# Minibinder mutations at an acyl dehydratase interface

The target is acyl dehydratase from Actinomycetes.

Target sequence: MSTTVAFEDLKGLAGASLGSSRWLEVDQDRINLFADATGDHQWIHVDPERAKKGPFGGPIAHGYLTLSLVIPLWTELLDVTGITTKVNYGLDRVRFPAPVPAGARIRLSATLAEVSDVAGGGVQVTADLVVEIENGGKPACVLRAVFRFYP

Starting binder sequence: QSNLEEAQEWLEVLIQNFHLFDDNEELAEYIINWFVNFLSGDPKALEEMIKFAEEQLKKVKNPALREFIKRLIEALKEELAKQ

Structure prediction before any mutation:
């Protein structure tokens, strides 16, 4: 489900749940691309034959790939109109309670914790974000993210 | 390579990636049981894995990771005692 809001109305969403994004498959090809991009080719991520023999039953995604996938899913959840600029300003806390198996599906659930004015005529949103794993118990990632919007 | 060598390499990579199960007690327990089952029935491998885990423990300062390794050592010793 997507929430669409005008820039001037964004403060009215403080405390609101934005619901959940679509499910996104984290397949081996995506994991391999992330390994190439970051130089992290540790065999638990990129060697299916070896990884399937271990405690996870197969390769697992890099924690930072899971974190990085927040951005497209967040963009799906919140559409702010009347702006020229969106900034992925920062992160306050990030934890990775459960690994994401290759081929698993994840989704983002979001709650707006704070919405406040910032210099330059912008608005800052602090969101509590949870990356869920389909049919999983613990989340793949739990974080507080900071976004800025400018008209 | 032997089950012992494979277990040793798994412990090393799990230490390097502790953040993936640091806040997940159920997964940590599952991983510990995986090691025990993987080496079960081989008292020599269990003995050598205990020594290896003890050497890793000397190198690690993070309290949560130290606790994980200590629990692994205890579980391996319990399995060895059953052999």
């Amino acid at each position: 489900m997507s929430t669409t809001v005008a820039f001037e109305d964004l403060k009215g969403l403080a405390g609101a749940s934005l619901g959940s994004s679509r499910w996104l498959e984290v397949d081996q090809d995506r994991i391999n691309l992330f390994a190439d991009a970051t130089g992290d080719h540790q065999w638990i991520h990129v060697d299916p034959e070896r990884a399937k023999k271990g405690p996870f039953g197969g390769p697992i995604a890099h924690g930072y790939l899971t974190l990085s996938l927040v951005i497209p899913l967040w963009t799906e959840l919140l559409d702010v109109t009347g702006i020229t600029t969106k900034v992925n300003y920062g992160l306050d806390r990030v934890r990775f309670p459960a690994p994401v198996p290759a081929g698993a599906r994840i989704r983002l659930s979001a709650t707006l914790a704070e919405v406040s004015d910032v210099a330059g005529g912008g608005v800052q949103v602090t969101a509590d974000l949870v990356v869920e794993i389909e049919n999983g118990g613990k989340p793949a990632c739990v974080l507080r993210a900071v976004f800025r919007f400018y008209p | 390579q032997s089950n012992l060598e494979e277990a040793q390499e798994w412990l090393e990579v799990l230490i390097q990636n502790f953040h993936l199960f640091d806040d997940n007690e159920e997964l940590a327990e599952y991983i510990i049981n995986w090691f025990v089952n993987f080496l079960s029935g081989d008292p020599k491998a269990l003995e050598e894995m205990i020594k290896f885990a003890e050497e890793q423990l000397k190198k690690v300062k993070n309290p949560a990771l130290r606790e994980f390794i200590k629990r692994l050592i205890e579980a391996l010793k319990e399995e060895l005692a059953k052999q």

Every structure and binding outcome described here is computed rather than measured.

## E9→S + W10→F + Y30→L

In the starting binder, E9 forms a salt bridge with target R50, W10 nestles among target W43, I44, A51, G54, P55 and F56, and Y30 rests on target P55. Before E9→S + W10→F + Y30→L goes on an order sheet, does it hurt binding?

Yes, predicted binding suffers, so the starting design stays. S9 offers R50 only a hydrogen bond, F10 misses A51 and G54, and L30 still meets P55. The lost charge and smaller ring are plausible causes, though their effects cannot be separated.

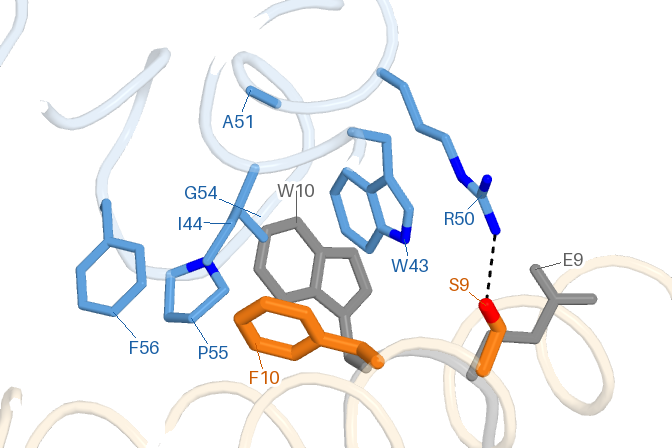
W10→F and E9→S near target W43, I44, R50 and F56, with old side chains gray, new ones orange and target residues blue. Here and below, any dashes link polar atoms that lie close in one sampled model; the text counts only contacts that most of the models share.

## Y30→K

Y30, in the binder's second helix, leans on target P55. How does Y30→K change binding?

It boosts predicted binding and is carried forward. K30 only grazes P55, but binder I31 now reaches that proline and binder W34 hydrogen-bonds to the backbone of target K53. Removing the bulky ring may let these neighbors settle closer.

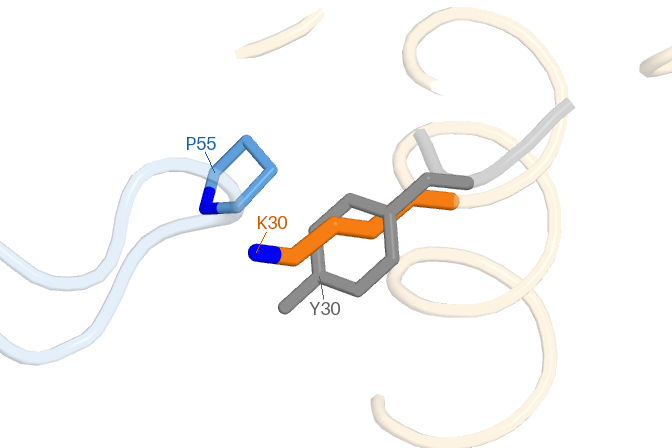
Y30→K beside target P55.

## E9→W

E9, in the binder's first helix, pairs with target R50. Is E9→W good or bad for binding?

Very bad, by prediction, and E9 stays. The binder can no longer be placed reliably on the target, so its new contacts are unknown. A large, neutral ring is probably a poor substitute for a carboxylate facing arginine.

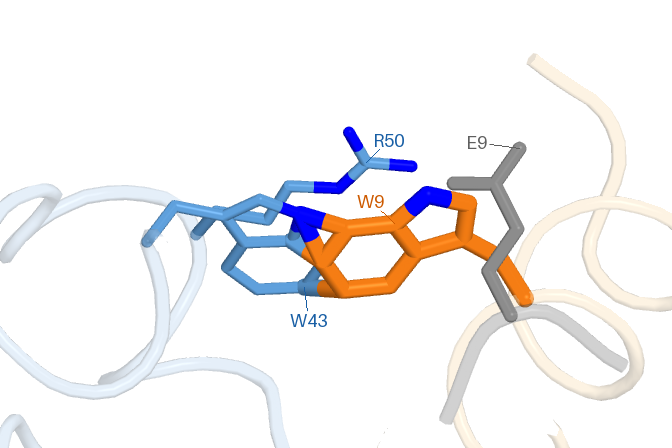
E9→W near target W43 and R50.

## N24→T

Binder loop residue N24 hydrogen-bonds to the backbone of target P97 and lies against target K138. Is the N24→T variant worse at binding than the best design so far?

No, they are predicted to be comparable, and N24 stays. T24 keeps the hydrogen bond but loses the K138 contact, while binder L20 and D23 pick up target F96 and P97, respectively. These changes may cancel out.

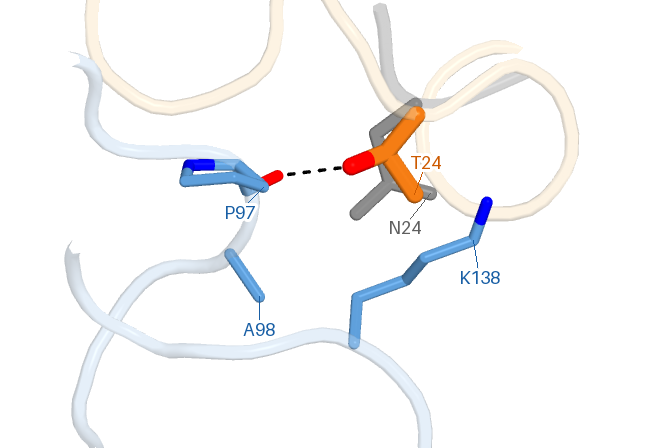
N24→T near target P97, A98 and K138.

## D23→S

D23, in the same binder loop, only brushes target R95 and K138. Would D23→S be preferred over the best design so far for engaging the target?

Yes, it is predicted to bind better, and it joins Y30→K. S23 makes just glancing contact with target P97 and K138, so the contacts do not explain the gain.

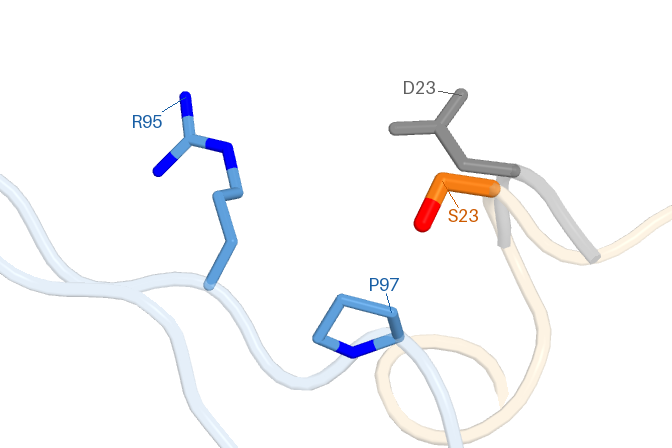
D23→S near target R95 and P97.

## N17→D

N17, in the binder's first helix, hydrogen-bonds to target Q42 and sits against target I44. Does N17→D weaken binding?

Yes, it is predicted to, so N17 stays. D17 hardly reaches I44, and Q42 loses its hydrogen bonds to both this position and binder Q16. Aspartate is about the size of asparagine, but its side chain is charged and cannot donate a hydrogen bond, which may explain the loss.

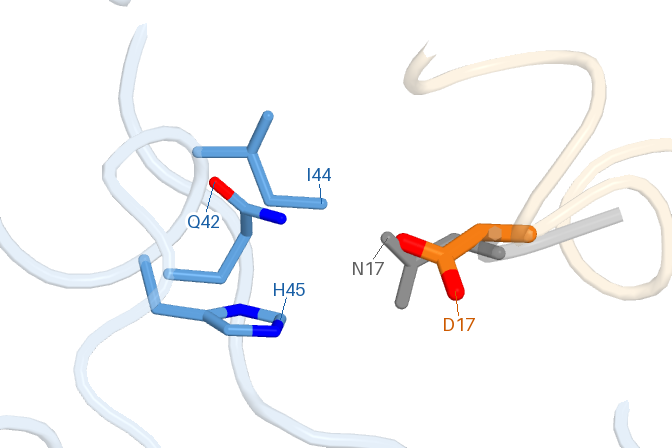
N17→D near target Q42, I44 and H45.

## E6→W

Binder E6, about a helical turn from E9, also forms a salt bridge with target R50. Before ordering E6→W, should one expect it to hurt binding?

Yes, predicted binding suffers badly, and E6 stays. The modelled complex is too uncertain to assign contacts. As at position 9, trading an acid for a bulky ring probably removes an attraction that helps position the helix.

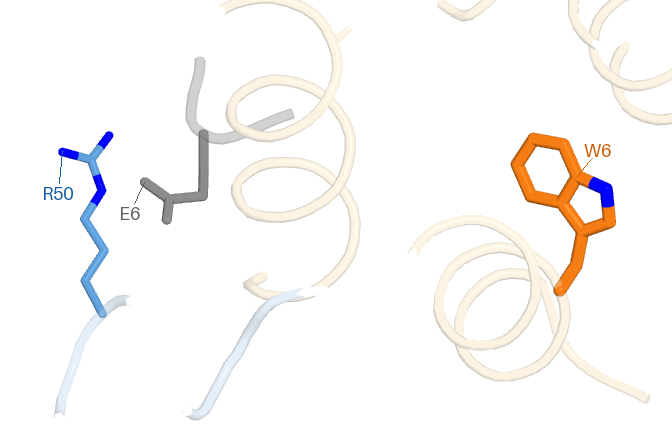
E6→W beside target R50, with the variant laid onto the earlier design's pose.

## E9→I + N17→D + L27→K

Binder E9 pairs with target R50, binder N17 meets target Q42 and I44, and L27 in the binder's second helix fits against target F56 and P99. Briefly, what does E9→I + N17→D + L27→K do to binding?

It sharply erodes predicted binding, and none of the mutations is kept. No dependable bound arrangement emerges. N17→D is already unfavorable alone, and removing a salt bridge while putting a charge on a nonpolar patch may compound the damage.

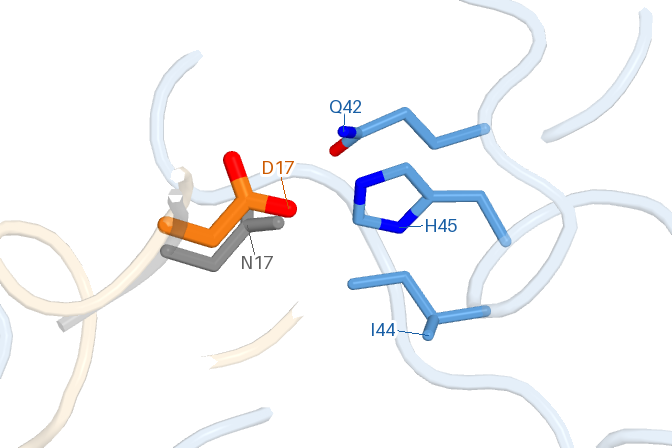
N17→D near target Q42, I44 and H45, with the variant laid onto the earlier design's pose.

## W34→H

W34, in the binder's second helix, covers target K53, G54 and P55 and hydrogen-bonds to the K53 backbone. Good or bad for binding: W34→H?

Bad, by a large predicted margin, so W34 stays. H34 hydrogen-bonds to the backbones of K53 and G54 but loses the packing. Binder W10 also parts from target I44, A51 and F56, although binder L14 and F21 gain contacts. The broad tryptophan ring seems to seat the binder in a way that hydrogen bonds alone cannot.

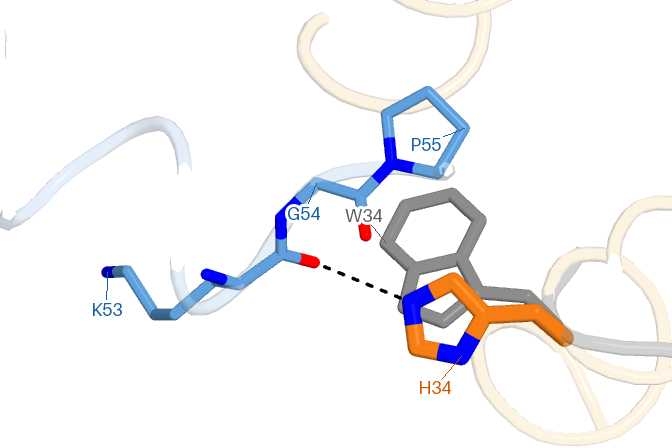
W34→H beside target K53, G54 and P55.

## K30→Y

Binder K30 only skims target P55. Is the K30→Y variant worse at binding than the best design so far?

Yes, it is predicted to be worse, and K30 stays. The restored tyrosine rests on P55 again, while binder I31 loses that contact and binder W34 loses its hydrogen bond to target K53. This mirrors Y30→K and supports the idea that the ring obstructs its neighbors.

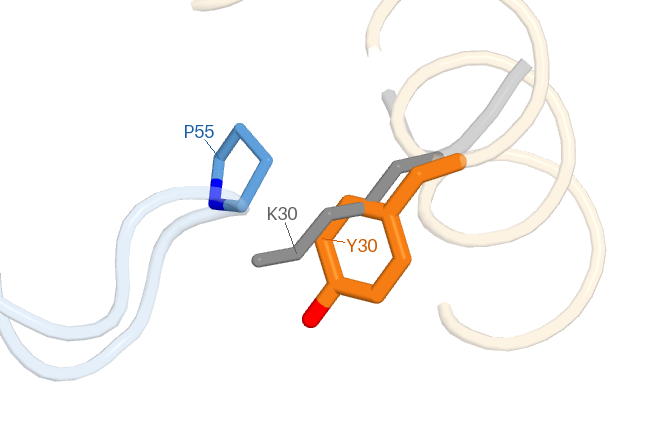
K30→Y beside target P55.

## W10→I + S23→I + W34→Y

Binder W10 spans the target patch around W43 and F56, binder S23 grazes target P97 and K138, and binder W34 lies along target K53 to P55. Would W10→I + S23→I + W34→Y be preferred for engaging the target?

No, the best design so far is predicted to bind far better and is retained. The variant's position on the target is uncertain. Shrinking both tryptophans probably removes much of the packing, but no single mutation can be blamed.

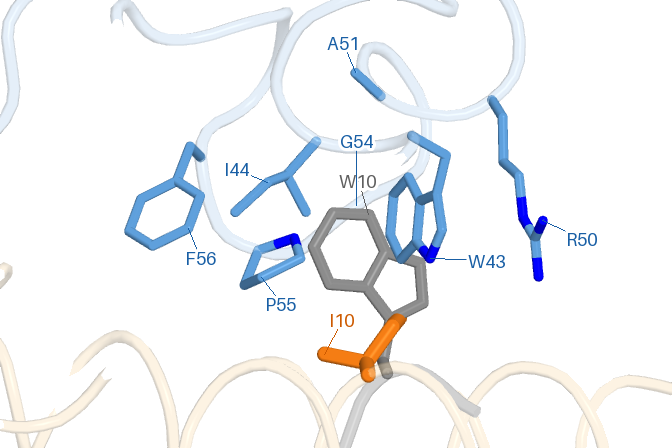
W10→I among target W43, I44, A51, P55 and F56.

## Q1→F + E6→D + L20→V

At the binder's tip, Q1 scarcely reaches target R50, with which binder E6 forms a salt bridge. Binder L20 rests on target F96. Does Q1→F + E6→D + L20→V weaken binding?

Yes, greatly, according to the prediction, and all three are dropped. F1 stays marginal, D6 has no lasting target contact, and V20 shifts to target F56, I60 and P99. The lost salt bridge is a likely contributor, and leaving F96 may be another.

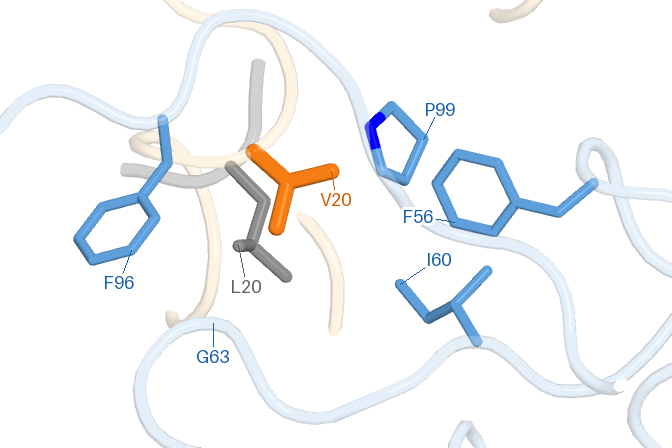
L20→V near target F56, I60, F96 and P99.

## W10→Y + N17→T + L27→M

Binder W10 fills the patch around target W43 and F56, binder N17 bonds to target Q42, and binder L27 meets target F56 and P99. Before W10→Y + N17→T + L27→M is ordered, does it look harmful to binding?

Yes, predicted binding suffers severely, and the design is set aside. Its placement is too doubtful to reveal new contacts. Each mutation preserves broad chemical character, which suggests that exact size and shape matter at one or more of these positions.

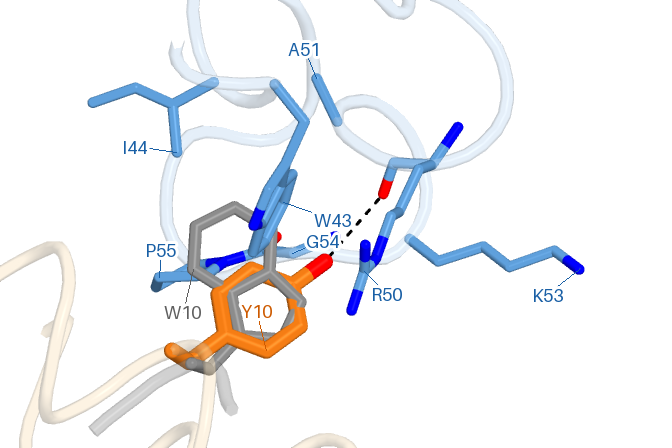
W10→Y among target W43, I44, A51, G54 and P55.

## V13→I + H19→Y + N62→D

In the binder's first helix, V13 contacts target Q42, W43 and I44, while H19 just brushes target F96. Binder loop residue N62 has no stable target contact. In short, how does V13→I + H19→Y + N62→D change binding?

It boosts predicted binding, and all three are carried forward. I13 keeps the same partners with a larger side chain. Y19 lies against target G63 and F96 and hydrogen-bonds to the G63 backbone. D62 remains unengaged, and binder Q16 loses its bond to target Q42. The tyrosine's reach and a fuller fit at position 13 could both help, but neither is tested alone.

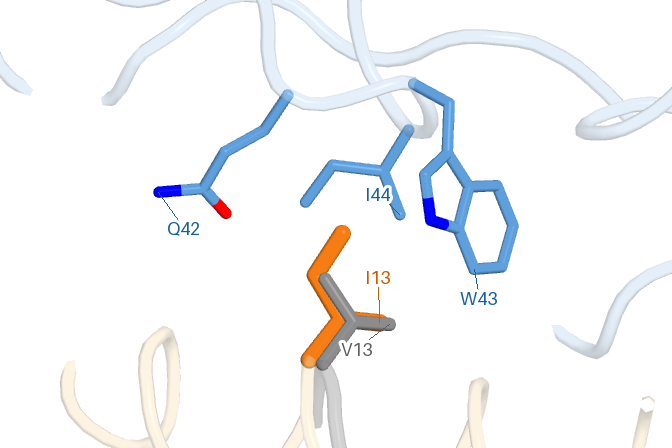
V13→I against target Q42, W43 and I44.

## N24→Q

Binder N24 still bonds to the backbone of target P97 and touches target K138. Is N24→Q good or bad for binding?

Bad, as modelled, so N24 stays. Q24 loses the hydrogen bond and only skims target P97, A98 and K138. Since the compact threonine keeps that bond, glutamine is probably too long for the spot.

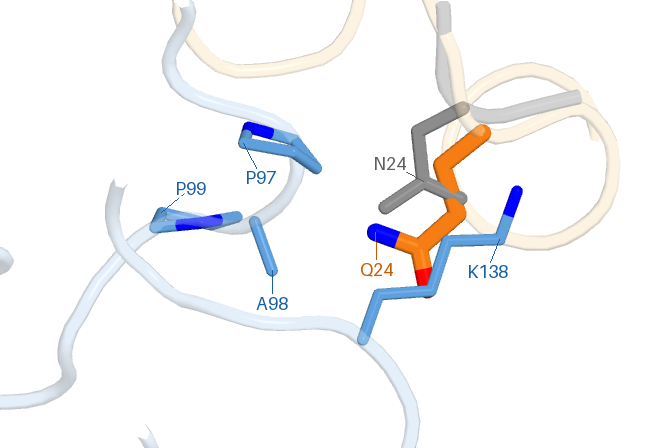
N24→Q near target P97, A98, P99 and K138.

## E6→D

Binder E6 pairs with target R50. Is E6→D, on its own, worse at binding than the best design so far?

Yes, it is predicted to be worse, and E6 stays. D6 makes no persistent target contact, although binder Q16 regains its bond to target Q42. Aspartate keeps the charge but appears too short to reach the arginine.

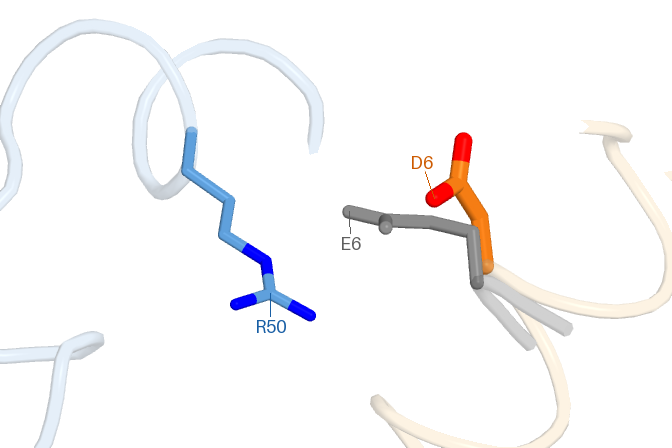
E6→D beside target R50.

## Which design ranks highest?

The best design carries V13→I + H19→Y + D23→S + Y30→K + N62→D. It is predicted to bind far better than the start, and its interface is modelled with confidence.

Its sequence: QSNLEEAQEWLEILIQNFYLFDSNEELAEKIINWFVNFLSGDPKALEEMIKFAEEQLKKVKDPALREFIKRLIEALKEELAKQ

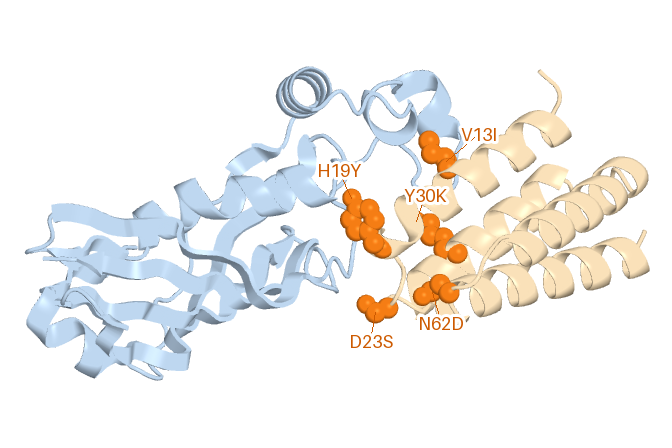
The whole final complex, with the target pale blue, the binder pale orange and side chains that differ from the start as orange spheres.

## What does this target want from a binder?

The predictions favor broad nonpolar coverage of target W43, I44 and the G54 to F56 loop. Binder W10 and W34 supply large rings, supported by I13, L14, L27 and I31. Every design that shrinks either tryptophan fares worse, although only W34 is changed alone.

Around that core, they favor polar side chains of suitable length: glutamates at binder positions 6 and 9 for target R50, asparagine at 17 for target Q42, and asparagine or threonine at 24 for the backbone of target P97. Binder Y19, against target G63 and F96, belongs to a favorable combination, and serine outranks aspartate at binder position 23 for unclear reasons.

In the binder, the predictions argue against tryptophan at 6 or 9, aspartate at 6 or 17, glutamine at 24 and histidine at 34. At position 30 they prefer lysine to tyrosine, apparently because it leaves room for binder I31 and W34 to settle against the target.